# Mutating a nanobody against a Xanthomonadales glutaredoxin

The target was a glutaredoxin from Xanthomonadales, possibly one domain of a longer protein. Its binding site combined a strand and an adjoining loop with neighboring helices, placing acidic side chains beside hydrophobic ones. Every structure and binding outcome here came from computational prediction, and none was measured.

The target sequence: MDVVDEIKAIVAAHPIVLFMKGTPEFPTCGFSDRAVKALEAAGAVFHPVNVLADPRIRAGLPHYSNWPTFPQLFLLGEFIGGCDIVEDLHAAGELKRMAAEVAGADS

The starting nanobody, numbered sequentially rather than by an antibody scheme: QVQLVESGGGLVQAEGSLRLSCLVSGDISFYISIGWYRQAPGKQREFVARILGESITNYADSVRGRFTISKDNSKKTLYLQMGSLQPEDTAVYYCRLTSLRSYWGQGTQVTVSS

Backbone model:
Amino acid sequence: MDVVDEIKAIVAAHPIVLFMKGTPEFPTCGFSDRAVKALEAAGAVFHPVNVLADPRIRAGLPHYSNWPTFPQLFLLGEFIGGCDIVEDLHAAGELKRMAAEVAGADS
Amino acid sequence: QVQLVESGGGLVQAEGSLRLSCLVSGDISFYISIGWYRQAPGKQREFVARILGESITNYADSVRGRFTISKDNSKKTLYLQMGSLQPEDTAVYYCRLTSLRSYWGQGTQVTVSS
């Protein structure tokens, strides 16, 4: 499976996806840790992908999203942003709203 | 259904300015983002700018500092103020709204002459 097709499948299968360095329990990057903290504080249910465990995704995702760094947050298949944008959305209360609507608002 | 109608495109000299508008109509119960994309002849469509939620803006590096995205909720209109325009900004500009699905406008042509 081509890595682009794999990335598309992941972001289509889960409403909220965070590509990160490490896991939520053991993040290996301060930016990934901050993004996880913001999502957890917002009450978001998200699917983490540890890019250190998959070098093809780590190398391919920046070309797919046109974003050079990690973490990368996807909502409903759309790349939303990295750590700074995730934190801005959280501070504005928007991350909580989006997470709640995605989880239960498909009506 | 949601409909997006772009306007404000045209011909402008290099270093000039244009303001694009995108009128949003229809029933929107929820959305993630609204923004602008563009497609130059022979190129793939590319991201320009968007508003996430109510106020968080995001710009492509190629337009940062030159373009400003904004919206007026009372007029249901998204704007793109384009300054310091260069010939490489020539493209059809599309409005996009993302909710549980993406909605696209028909596009408006921007042509920047040297």

In the starting model, the binder's S33, R50 and T98 gathered around the target's E78. From CDR1, I32 rested on the target's L75, L76 and M98, while the CDR2 loop reached I80, I85, D88, L89 and E94. Each step mutated the current lead, meaning the best design so far, and was compared with it. Mutated positions always belong to the binder.

## Step 1: F to H at position 30

F30, in CDR1, lay against the target's E101. Consider the histidine variant, which tended to leave predicted binding alone. H30 traded that packing for a backbone hydrogen bond to the target's R97, perhaps an even exchange. The starting design remained the current lead.

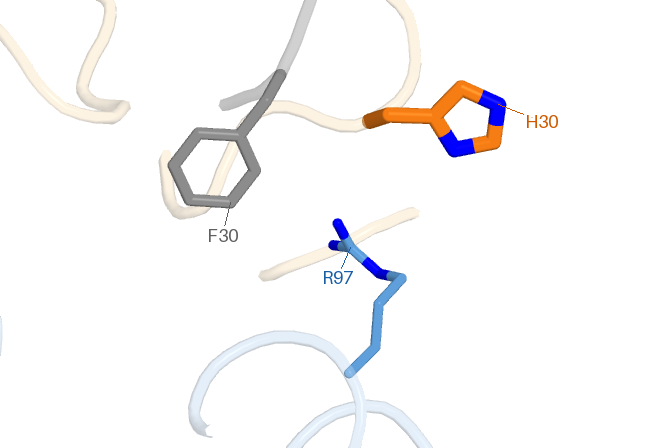
F to H at position 30 near the target's R97, with the old side chain gray, the new one orange and target residues blue. Only one of the repeated predictions is pictured each time, with dashes for its possible hydrogen bonds; a bond that most other predictions lack is treated as absent in the text.

## Step 2: G to L at position 53

G53, in CDR2, grazed the target's E94, R97 and M98. The effect of leucine on predicted binding was severely detrimental. No reliable pose emerged, and the mutation was dropped. Glycine takes little room and allows unusual backbone angles, and this turn may have needed either property.

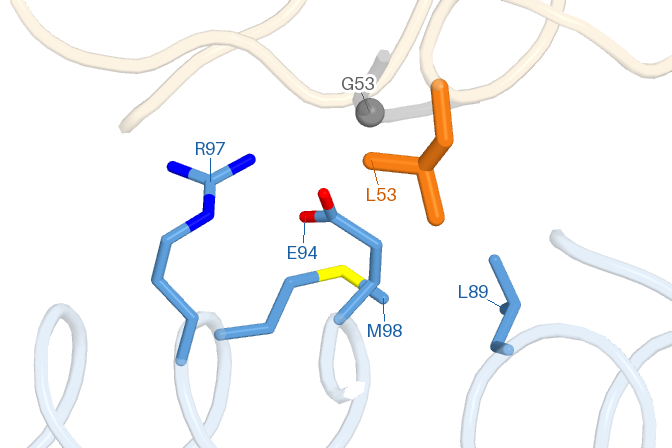
G to L at position 53, with the target's L89, E94, R97 and M98.

## Step 3: Y to E at position 31

Y31, in CDR1, only brushed the target's R97. In the glutamate variant, the binder's modelled hold was essentially unchanged, so the current lead stayed. E31 hydrogen-bonded to R97 through backbone, but no salt bridge appeared, suggesting that the new charge went unused.

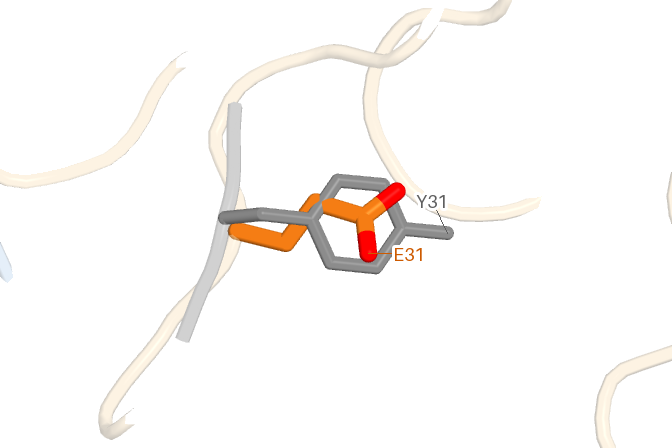
Close-up of Y to E at position 31.

## Step 4: F to Y at position 30

This mutation added a hydroxyl to the ring that leaned on the target's E101. Judged against the current lead, tyrosine conferred diminished predicted binding and was discarded. Y30 made a backbone hydrogen bond to R97, while the binder's L100 took up contact with E101. Histidine had made the same bond without penalty, so tyrosine's extra length may have been the problem.

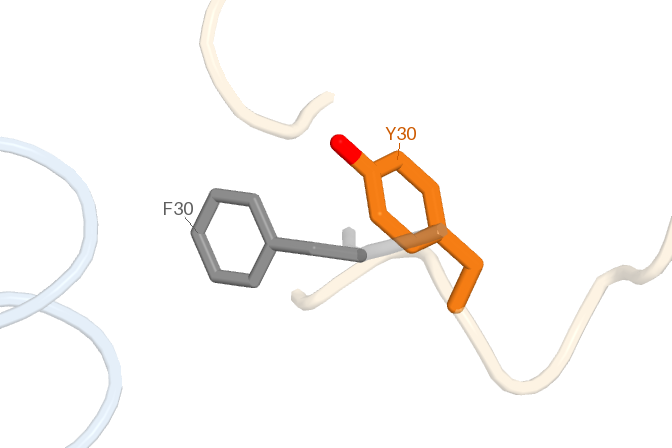
Close-up of F to Y at position 30.

## Step 5: Y to D at position 31

Aspartate, a shorter acid, replaced Y31 and its faint contact with the target's R97. The mutation had no appreciable effect on computed binding and was not kept. D31 made a backbone hydrogen bond to R97, as glutamate had, suggesting that the side chain mattered little.

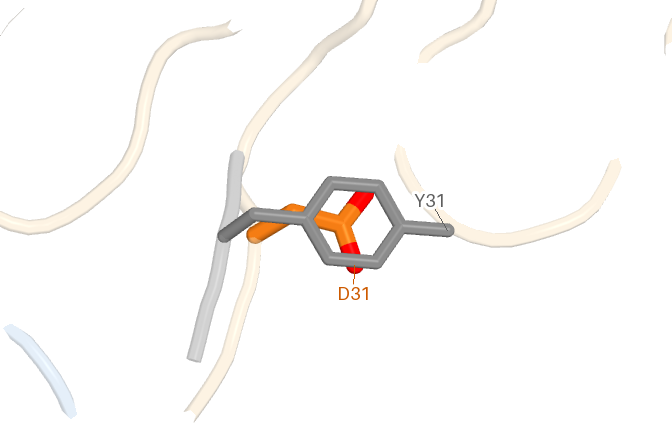
Close-up of Y to D at position 31.

## Step 6: S to T at position 33

S33, in CDR1, hydrogen-bonded to the target's E78. With threonine there, predicted affinity held steady. T33 kept the bond and also packed against E78, so its extra methyl group apparently fitted without adding much. Serine stayed.

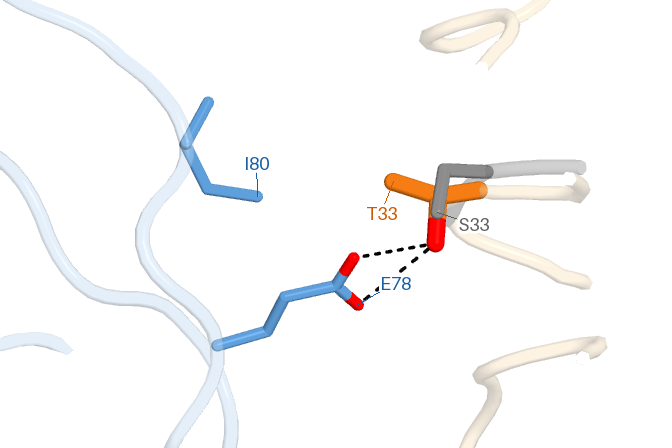
S to T at position 33, with the target's E78 and I80.

## Step 7: E to V at position 54

E54, in CDR2, formed a backbone hydrogen bond with the target's E94. Consider valine here, which tended to worsen predicted binding. The variant had no dependable pose and was set aside. Valine branches close to the backbone and may have disfavored the loop shape behind that bond.

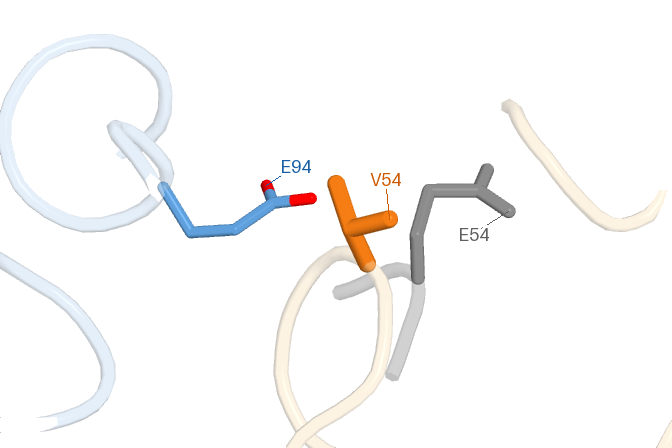
E to V at position 54, with the target's E94.

## Step 8: F to L at position 30 and I to V at position 56

F30 touched the target's E101, while I56, in CDR2, sat against D88 and L89. The pair's effect on predicted binding was detrimental, and neither was kept. L30 had no stable target contact, V56 retained both partners and added I85, and the binder's T98 reached L76. Losing the aromatic ring was a plausible cause, but the mutations were not tested separately.

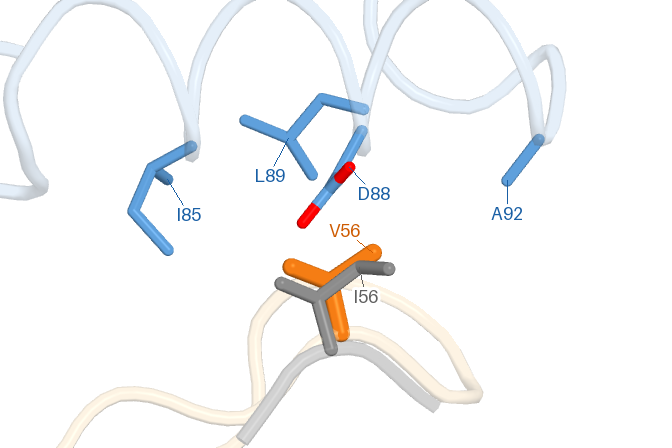
I to V at position 56, with the target's I85, D88, L89 and A92.

## Step 9: L to E at position 52

L52, in CDR2, rested on the target's I80. In the glutamate variant, the modelled hold was far weaker. No convincing pose was found, and leucine stayed. Burying a charge against a hydrophobic surface means stripping away its water, which probably went uncompensated here.

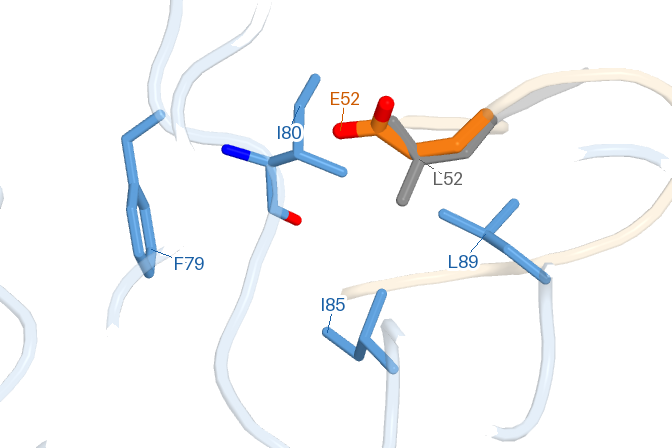
L to E at position 52, with the target's F79, I80, I85 and L89.

## Step 10: N to D at position 58

N58, in CDR2, packed against the target's I85. Judged against the current lead, aspartate conferred improved predicted binding, and this variant took its place. D58 itself only skimmed I80 and I85, but the binder's R96, in CDR3, gained a salt bridge with the target's E78. The benefit may therefore have been indirect, through a small shift in how the nanobody sat.

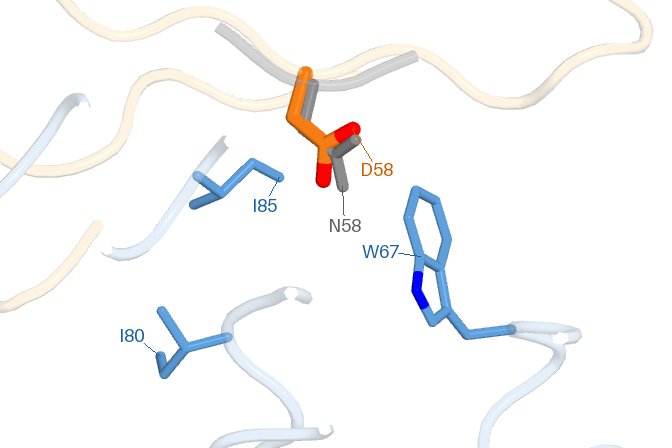
N to D at position 58, with the target's W67, I80 and I85.

## Step 11: L to W at position 52

In the current lead, now carrying D58, L52 lightly touched the target's I80, I85, L89 and M98. Tryptophan sharply weakened predicted binding and was rejected. The model settled on no trustworthy pose, probably because the large ring could not fit among those hydrophobic side chains.

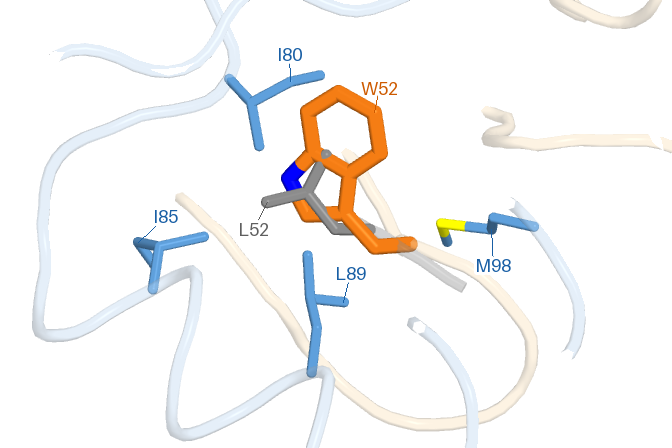
L to W at position 52, with the target's I80, I85, L89 and M98.

## Step 12: L to A at position 52

Alanine shortened the leucine that sat loosely in that same patch. Predicted affinity fell, so leucine remained. A52 contacted the target's L89, and the binder's I32 and R96 gained packing on I80 and E78 respectively, while F30 lost a contact it had made with M98. The interface seemed to rearrange around an underfilled space.

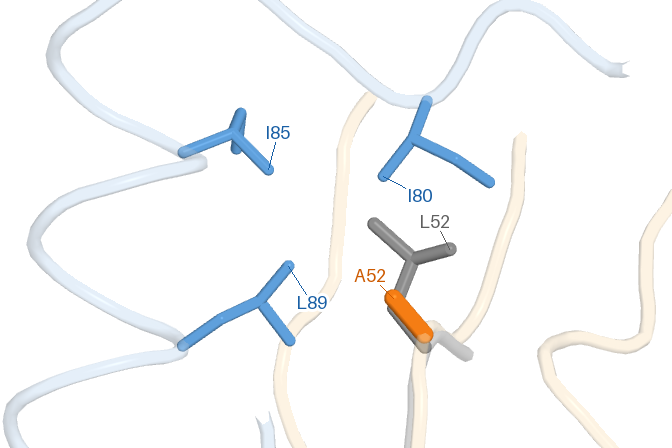
L to A at position 52, with the target's I80, I85 and L89.

## Step 13: S to P at position 99

S99, in CDR3, made glancing contact with the target's L76. Consider proline here, which greatly worsened predicted binding and was dropped. P99 still grazed L76, but the neighboring T98 lost its hydrogen bond to the target's E78. Proline restricts the backbone, so that loss may have been a symptom of a distorted loop.

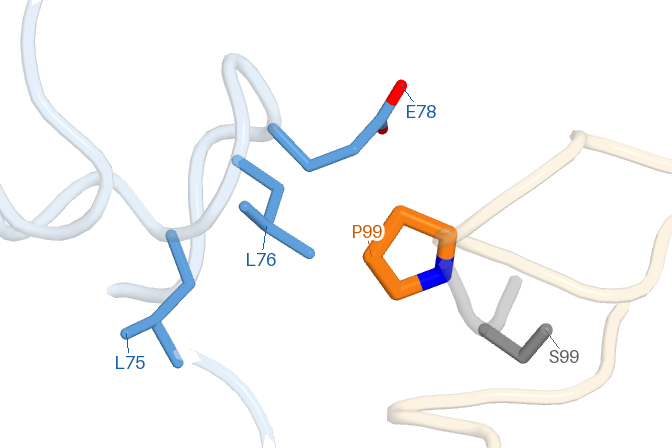
S to P at position 99, with the target's L75, L76 and E78.

## Step 14: Y to T at position 31 and I to V at position 56

By now Y31 had a backbone hydrogen bond to the target's R97, and I56 still lay on D88 and L89. The pair's effect on predicted binding was favorable, and both joined D58 in the current lead.

T31 made no lasting target contact, and V56 kept its partners. The binder's L52 gained packing on I85 and E54 on E94, while F30 lost M98 and T98 lost its hydrogen bond to E78. Smaller side chains may have let CDR2 settle closer, but neither mutation could be credited alone.

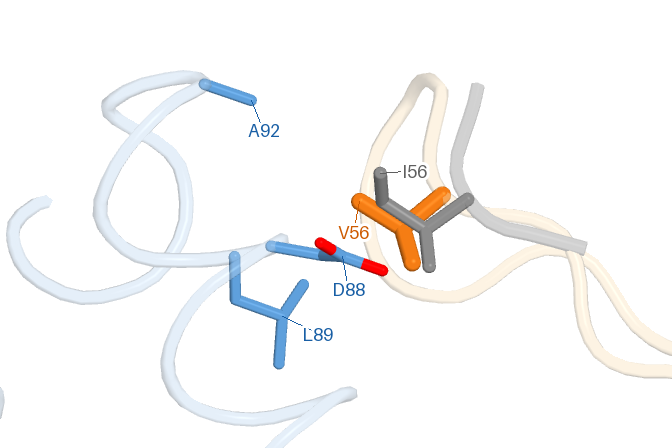
I to V at position 56, with the target's D88, L89 and A92.

## Step 15: F to Y at position 30

Tyrosine was tried in the updated lead, where F30 still leaned on the target's E101. In this variant, the computed hold was far weaker, and phenylalanine stayed. Y30 also packed on E101, so the contacts did not explain the drop, although it agreed in direction with step 4.

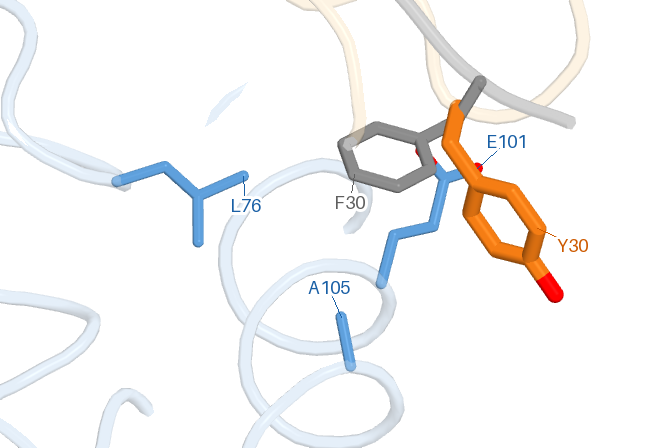
F to Y at position 30, with the target's L76, E101 and A105.

## Step 16: T to A at position 98

T98, in CDR3, now packed against the target's E78 without a hydrogen bond. Judged against the current lead, alanine conferred improved predicted binding and was kept. A98 maintained the packing, the binder's I32 also reached E78, and S55 gained backbone and side-chain hydrogen bonding with the target's E94. Trimming a hydroxyl that no longer bonded to the target may have allowed a closer fit.

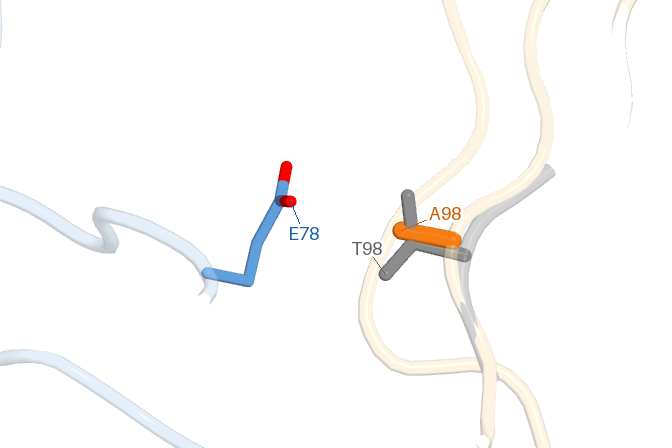
T to A at position 98, with the target's E78.

## The final design

The best design carried Y to T at position 31, I to V at position 56, N to D at position 58 and T to A at position 98. It was predicted to bind far better than the start, with a confidently modelled interface.

Its sequence: QVQLVESGGGLVQAEGSLRLSCLVSGDISFTISIGWYRQAPGKQREFVARILGESVTDYADSVRGRFTISKDNSKKTLYLQMGSLQPEDTAVYYCRLASLRSYWGQGTQVTVSS

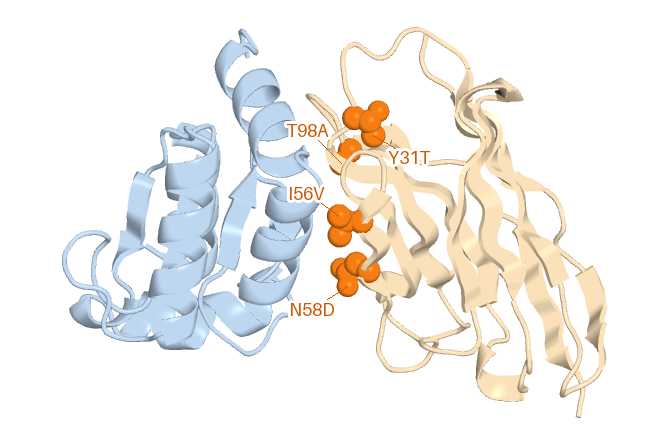
The final complex, with the target pale blue, the binder pale orange and side chains that differ from the start as orange spheres.

## What this target wants

The predictions favored positive charge around the target's E78. The binder's R50 and R96 formed salt bridges with it, and R50 also hydrogen-bonded to the backbone of F79 and I80. Beside them, a small alanine at position 98 was preferred to threonine.

The hydrophobic surface favored nonpolar side chains of the right size: the binder's I32 on L75 and L76, L52 on I80 and I85, V56 on L89 and the adjacent D88, and F30 on L76, E101 and A105. Aspartate was preferred to asparagine at position 58, next to the target's I85. The binder's E54 and S55 supplied hydrogen bonds to the target's E94. Position 31 tolerated varied side chains, and position 33 accepted serine or threonine.

The predictions argued against tyrosine at position 30, leucine in place of G53, valine at position 54 and proline at position 99. Position 52 appeared especially selective, with charged, larger and smaller replacements all predicted to bind worse than leucine.